# Mutational analysis of an antibody Fv designed against diphthamide biosynthesis protein 3

The target was diphthamide biosynthesis protein 3 from *Caenorhabditis elegans*.

Target sequence (residues cited without a prefix): MSVFHDEVEIEDFEFDEEKDVYHYPCPCGDRFEIPREMLEMGEDVAQCPSCSLLIRVIYDPEDFVKLETISTSKPIAEPV

Starting Fv (heavy chain H: and light chain L:, each numbered sequentially): VH: QVQLVQSGAEVKKPGASVKVSCKGSGYTFSEGLMHWVRQAPGQRLEWIGEILPLFDITKYNQKFKGRVTLTVDISASTAYMELSSLRSEDTAVYYCARGDRDSEYGGSPGIWGQGTLVTVSS VL: DVVMTQSPLSLPVTPGEPASISCRSSQSVVSWYGDNYLNWYLQKPGQSPQLLIYGASNRASGVPDRFSGSGSGTDFTLKISRVEAEDVGVYYCMQHYDGSLTFGQGTKVEIK

Backbone model:
Amino acid sequence: MSVFHDEVEIEDFEFDEEKDVYHYPCPCGDRFEIPREMLEMGEDVAQCPSCSLLIRVIYDPEDFVKLETISTSKPIAEPV
Amino acid sequence: QVQLVQSGAEVKKPGASVKVSCKGSGYTFSEGLMHWVRQAPGQRLEWIGEILPLFDITKYNQKFKGRVTLTVDISASTAYMELSSLRSEDTAVYYCARGDRDSEYGGSPGIWGQGTLVTVSS
Amino acid sequence: DVVMTQSPLSLPVTPGEPASISCRSSQSVVSWYGDNYLNWYLQKPGQSPQLLIYGASNRASGVPDRFSGSGSGTDFTLKISRVEAEDVGVYYCMQHYDGSLTFGQGTKVEIK
Repeated sequence: MSVFHDEVEIEDFEFDEEKDVYHYPCPCGDRFEIPREMLEMGEDVAQCPSCSLLIRVIYDPEDFVKLETISTSKPIAEPV
Repeated sequence: QVQLVQSGAEVKKPGASVKVSCKGSGYTFSEGLMHWVRQAPGQRLEWIGEILPLFDITKYNQKFKGRVTLTVDISASTAYMELSSLRSEDTAVYYCARGDRDSEYGGSPGIWGQGTLVTVSS
Repeated sequence: DVVMTQSPLSLPVTPGEPASISCRSSQSVVSWYGDNYLNWYLQKPGQSPQLLIYGASNRASGVPDRFSGSGSGTDFTLKISRVEAEDVGVYYCMQHYDGSLTFGQGTKVEIK
């Protein structure tokens, strides 16, 4: 069973532009991480690779919709 | 200046329990992950488990299922590993190890204690 | 469980010559943003393990630059550019991805 340490707003994460990943400090000395592409897919769990802790990421999904996906979806995927 | 100093060698009979202590100094003991690792004679290093002291959160190697308990006493800056129902194959040197808080991968073992020999014999 | 496999298991070397140790994991030990959760340790005779390399390629503080690590994913290498007498001991790779730690069998480096 997963144990959530906290719930953290995405605005409180540090963004690594080179790796395209959000970071947040872990009590164990490593960092929680979630790639931007996971937020774009609707994931909301950041993991610390070094320990069993997880945090829930609070964000507005609309802030992370892929531009290419939006463009492709509108002309084809609009319901009738 | 960061040090981990472990308790002395132990000789135990099969079926007994052992509790090894690991006292940390030179850093804020409640921060970072503390690991326990053992090495039987002639064998590779084997991870026992880890504890996150501030939150008392533990994770154990399933091989030791139900026989190991990790605890801390933050006020004494000391971690403990208790292994019960000892068998002869538990004869090993037991290490505590912590991650360097300032390293990029500070959750992994960086600073190790000197080791504690536990001998299980009839 | 992630299985770590080292080769060779025994490595006699002549002082001043290079040495190379391979480590393979049974599954990827790379985080979502490409960091390798792979460390190298040296255990000198009668001593505790000491950290040499973290993140597959970063030297720990105080480790001489003759030690270098490389690799990604599942295949990793530790190199010693010029072996010195003080480098004898057993070298272990270790993965720490996914909250568990697994060590290789060890590679005993000794002077021939």

All structures were modeled, and every effect on binding is a prediction rather than a measurement.

## 1. L:W32F

L:W32F ranked level with the starting design, which remained the current lead. In CDR-L1, the tryptophan had rested against target residues E33 and P35. Phenylalanine kept both contacts, reached V21 and M38, and formed a backbone hydrogen bond to E33. Losses elsewhere, including the main-chain hydrogen bond between H:G32 and P27, may have offset these additions.

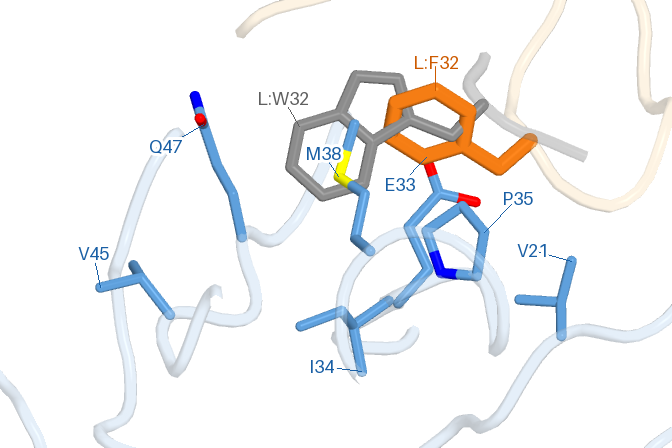
L:W32F, with the old side chain in gray, the new one in orange, and target residues including E33, P35 and M38 in blue. These views use one predicted model apiece and draw its polar contacts as dashes; the text goes by what most predictions agree on, which may be fewer bonds.

## 2. H:L33Y/L:G99V

H:L33Y/L:G99V produced a large predicted loss and was discarded. H:L33 in CDR-H1 had contacted C28 and C51, while L:G99 in CDR-L3 had shared a main-chain hydrogen bond with P49. The variant could not be placed reliably on the target, so its contacts were unknown. Either larger side chain may have crowded a close-fitting site.

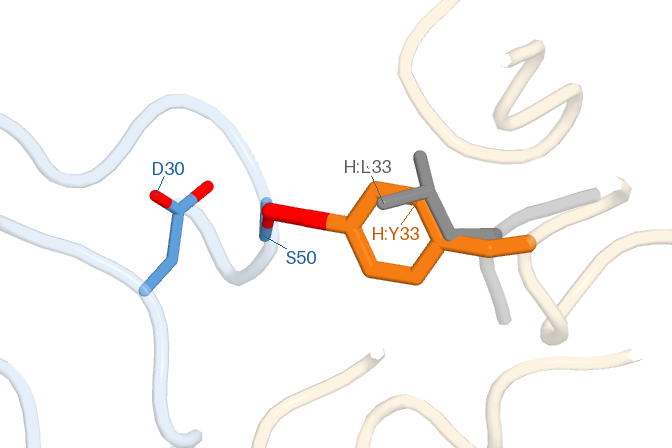
H:L33Y near D30 and S50, with the previous binder superimposed on the new pose.

## 3. L:S31K/L:Y33M

The predicted effect of L:S31K/L:Y33M was neutral, and neither CDR-L1 mutation was kept. L:S31 had only grazed E33, whereas lysine lay against P49. L:Y33 had contacted K19, V21, H23 and E33; methionine retained the last three and exchanged K19 for D16 and R31. Meanwhile, L:Y97 lost its contact with P49, suggesting that packing had been redistributed without net benefit.

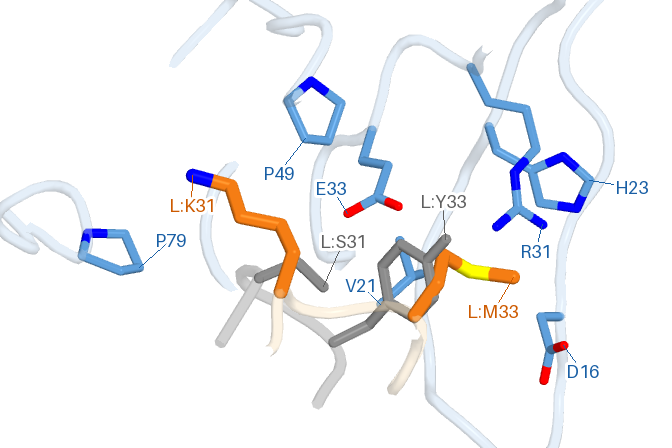
L:S31K/L:Y33M with target residues including V21, H23, R31, E33 and P49.

## 4. L:Y33S

L:Y33S ranked far better and became the current lead. The tyrosine's packing against K19, V21, H23 and E33 gave way to a side-chain hydrogen bond to E33 and backbone hydrogen bonds to K19 and E33. Next to it, L:W32 gained a backbone hydrogen bond to E33 and L:S31 settled against P49. H:S103 also formed a main-chain hydrogen bond with G29.

A small hydroxyl side chain probably suited this charged patch because it could bond to the glutamate while letting the loop approach closely. Neither tyrosine nor methionine offered that combination.

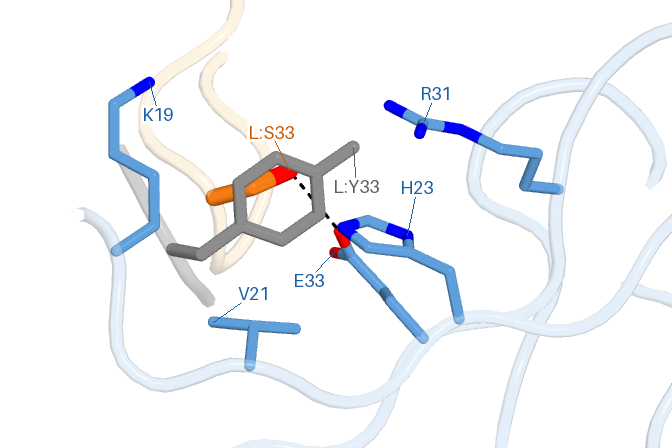
L:Y33S beside K19, V21, H23, R31 and E33.

## 5. H:G107Y

H:G107Y left the ranking essentially unchanged and was not retained. The CDR-H3 glycine had made only marginal contact with C28, D30 and S50, and tyrosine packed against all of these as well as G29. However, H:L52 and H:F55 lost contact with P27, and H:S103 lost its bond to G29. The ring apparently added contacts at the expense of existing ones.

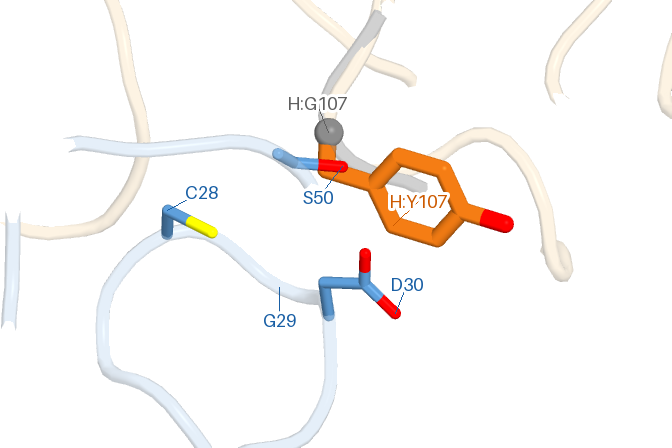
H:G107Y with C28, G29, D30 and S50.

## 6. H:F55Y/L:W32F

A slight predicted gain made H:F55Y/L:W32F the current lead, with L:Y33S carried along. In CDR-H2, tyrosine lay against H5 and P27 as phenylalanine had. L:F32 preserved the tryptophan's backbone hydrogen bond to E33 and its packing against E33, P35 and M38, but no longer reached I34. Hydrogen bonds appeared from L:S33 to H23 and from L:D98 to Q47, while the bond from H:S103 to G29 disappeared. The new bonds might explain the small margin, but neither mutation could be credited; L:W32F alone had been neutral in the starting design.

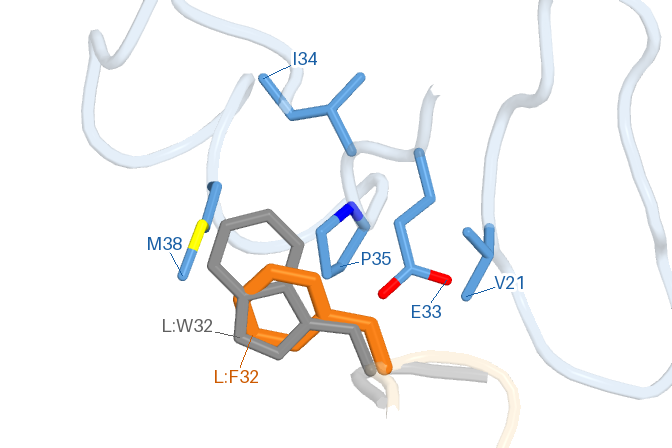
L:W32F next to V21, E33, I34, P35 and M38.

## 7. H:E104R/L:A60F

H:E104R/L:A60F was comparable by the score to the current lead, which stayed in place. Neither original residue had engaged the target consistently, nor did the new phenylalanine in CDR-L2. The CDR-H3 arginine brought a positive charge close to R31, a potentially repulsive pairing. A new salt bridge between L:D35 and R31 may have compensated.

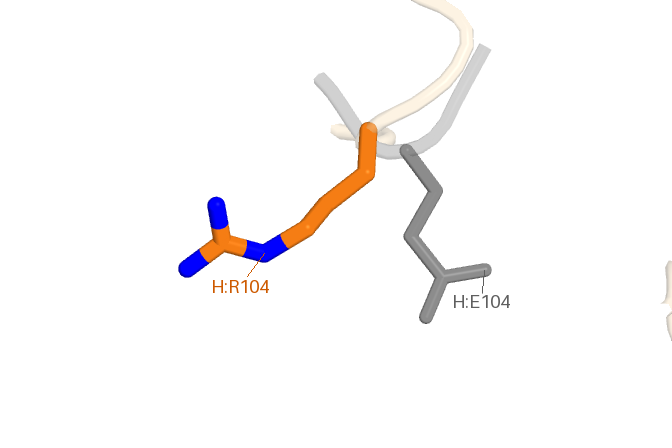
H:E104R, with no target residue near enough to be shown.

## 8. H:D102E/H:S103T

H:D102E/H:S103T had no appreciable predicted effect and was set aside. Neither acidic residue at H:102 made a persistent target contact, and threonine lost the faint contact of H:S103 with G29. These conservative CDR-H3 mutations probably mattered little because they lay at the margin of the interface.

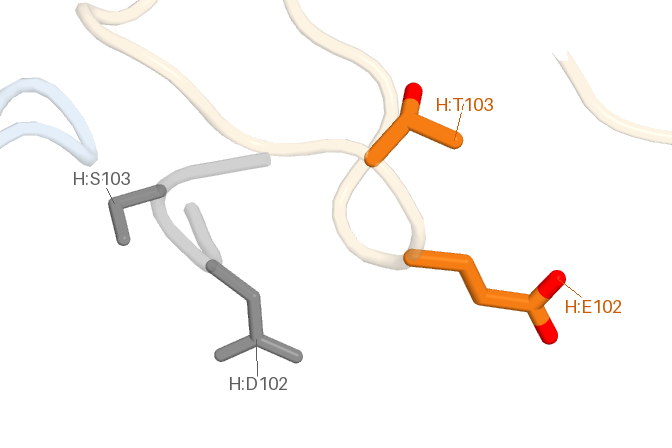
H:D102E/H:S103T, with the previous binder superimposed on the new pose and no target residue close enough to draw.

## 9. L:S31K/L:Y97I

L:S31K/L:Y97I was far inferior by the score and was rejected. Lysine maintained the serine's packing against P49, but isoleucine in CDR-L3 scarcely reached that proline, on which L:Y97 had rested. L:S33 also lost its hydrogen bonds with K19 and H23. Aromatic rings pack well against proline, so removing the ring was a plausible cause, particularly as L:S31K had been tolerated in variant 3. That background differed, however, and a contribution from the lysine could not be excluded.

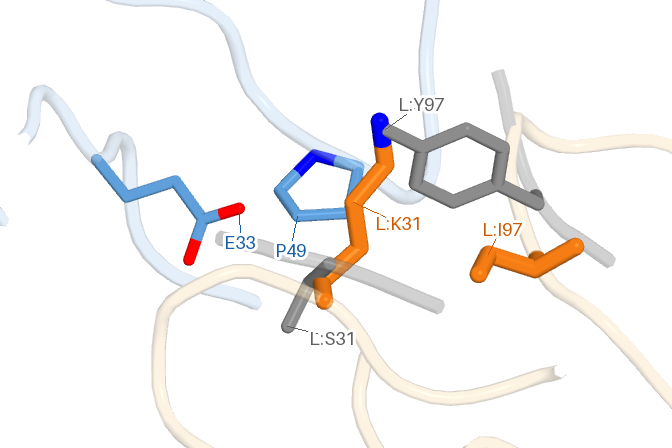
L:S31K/L:Y97I with E33 and P49.

## 10. L:F32M/L:D98T

With L:F32M/L:D98T, the ranking held steady and the current lead was unchanged. Methionine preserved the phenylalanine's interactions with E33 and P35 but did not reach M38. Threonine kept the aspartate's main-chain bond with P49, lost the hydrogen bond to Q47 and added a backbone bond to S52. This suggested that neither a ring at L:32 nor a charge at L:98 was essential.

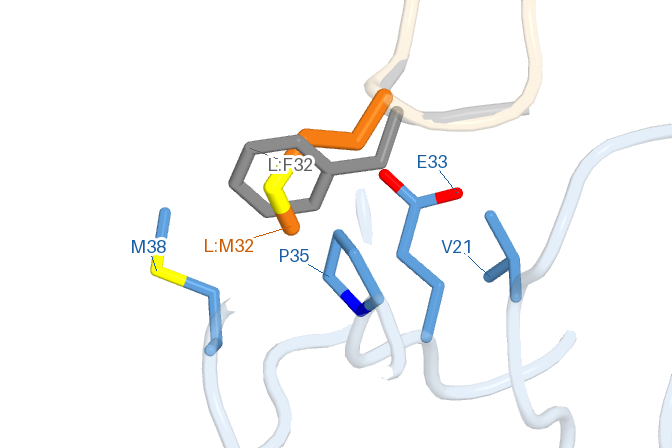
L:F32M beside V21, E33, P35 and M38.

## 11. H:G106A

H:G106A gave neither a predicted gain nor a loss and was not carried forward. Alanine retained the CDR-H3 glycine's backbone hydrogen bond to S50 and added packing against D30, while H:K59 gained a hydrogen bond to S52. The methyl group appeared to fit, but the contacts did not explain why these additions brought no benefit.

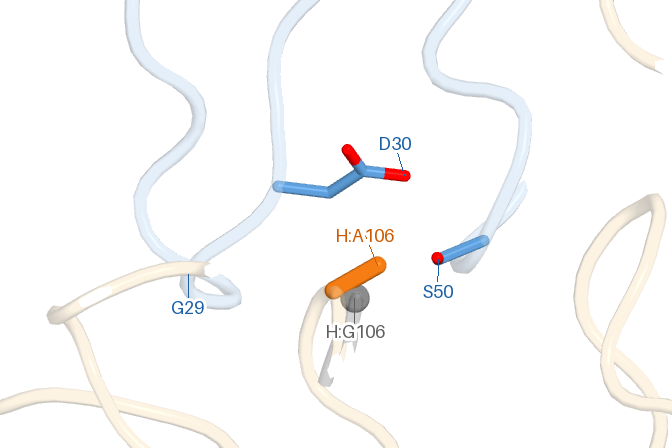
H:G106A near G29, D30 and S50.

## 12. H:Y55T/L:S33W

The predicted effect of H:Y55T/L:S33W was strongly negative, and the current lead was retained. H:Y55 had covered H5 and P27, and L:S33 had been hydrogen-bonded to K19, H23 and E33. Modeling gave no dependable binding orientation for the variant. Tryptophan could have disrupted the serine's compact polar network, and threonine may have been too short to replace the tyrosine ring, but the two effects could not be separated.

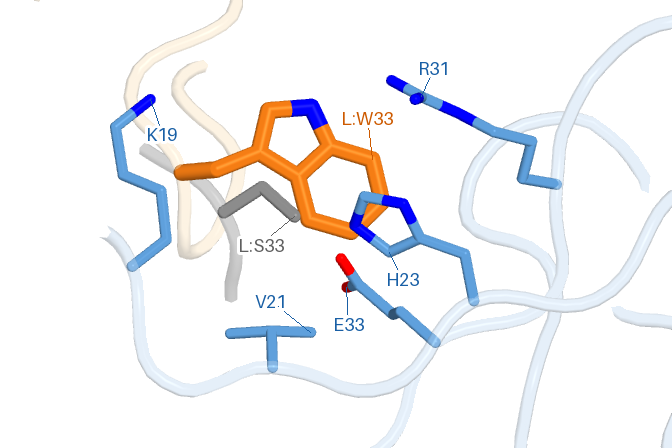
L:S33W with K19, V21, H23, R31 and E33.

## 13. L:Y97F/L:D98G

L:Y97F/L:D98G was superior by the score and became the current lead. Phenylalanine rested against P49 as tyrosine had, indicating that this contact did not need the hydroxyl. Glycine gave up the aspartate's hydrogen bond to Q47, kept the main-chain bond with P49 and added a backbone bond to S52. Its flexibility may have helped CDR-L3 fit this segment. The S52 bond alone was an unlikely explanation, since threonine had also formed it in the neutral variant 10, and neither mutation was tested singly.

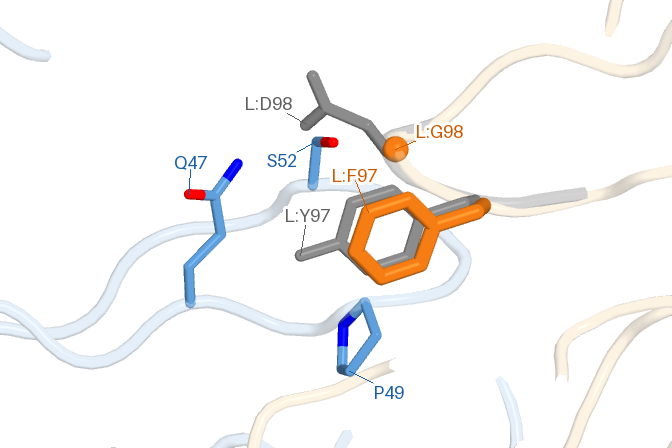
L:Y97F/L:D98G alongside Q47, P49 and S52.

## 14. H:Y55F/L:F32W

H:Y55F/L:F32W, which reversed the mutations of variant 6, ranked about the same as the current lead and was not adopted. Phenylalanine kept the contacts with H5 and P27. Tryptophan retained those with E33, P35 and M38 and regained I34, while the bonds from L:S33 to H23 and from L:G98 to S52 were lost. The slight advantage seen in variant 6 therefore appeared marginal or dependent on the background.

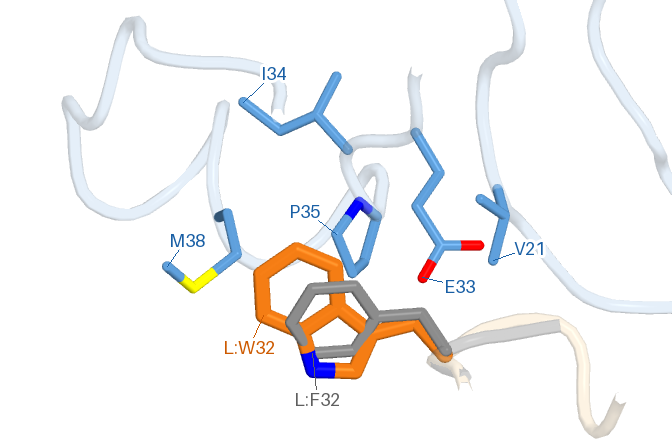
L:F32W with V21, E33, I34, P35 and M38.

## Final design and target preferences

The best design overall was variant 13, which carried H:F55Y/L:W32F/L:Y33S/L:Y97F/L:D98G. It ranked far better than the starting design, and its interface was predicted with moderate confidence.

Final Fv: VH: QVQLVQSGAEVKKPGASVKVSCKGSGYTFSEGLMHWVRQAPGQRLEWIGEILPLYDITKYNQKFKGRVTLTVDISASTAYMELSSLRSEDTAVYYCARGDRDSEYGGSPGIWGQGTLVTVSS VL: DVVMTQSPLSLPVTPGEPASISCRSSQSVVSFSGDNYLNWYLQKPGQSPQLLIYGASNRASGVPDRFSGSGSGTDFTLKISRVEAEDVGVYYCMQHFGGSLTFGQGTKVEIK

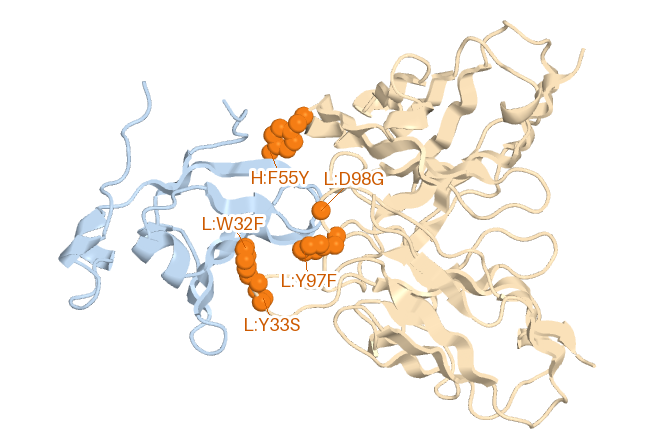
The final complex, with the target in pale blue, the binder in pale orange and side chains that differ from the start as orange spheres.

The predictions favored an interface carried mainly by CDR-L1 and CDR-L3. The clearest preference was for a small polar residue at L:33, where serine bonded to H23 and E33 and gave the only large predicted gain. Beside it, L:32 accepted phenylalanine, tryptophan or methionine as a hydrophobic cover for E33 and P35. In CDR-L3, the favored arrangement was an aromatic ring at L:97 against P49, followed by glycines at L:98 and L:99 whose backbones bonded to P49, S50 and S52. L:S31 and L:Y37 also contacted P49, and the latter hydrogen-bonded to D30. On the heavy chain, H:L33 and H:L52 supplied aliphatic packing against C28, while either tyrosine or phenylalanine at H:55 covered H5 and P27.

Mutations in CDR-H3 offered no predicted advantage, even when they added contacts. The large predicted losses all came from paired mutations, so the cautions apply to combinations: enlarging H:L33 and L:G99, replacing the L:97 ring with isoleucine alongside lysine at L:31, and removing the H:55 ring while placing a bulky residue at L:33.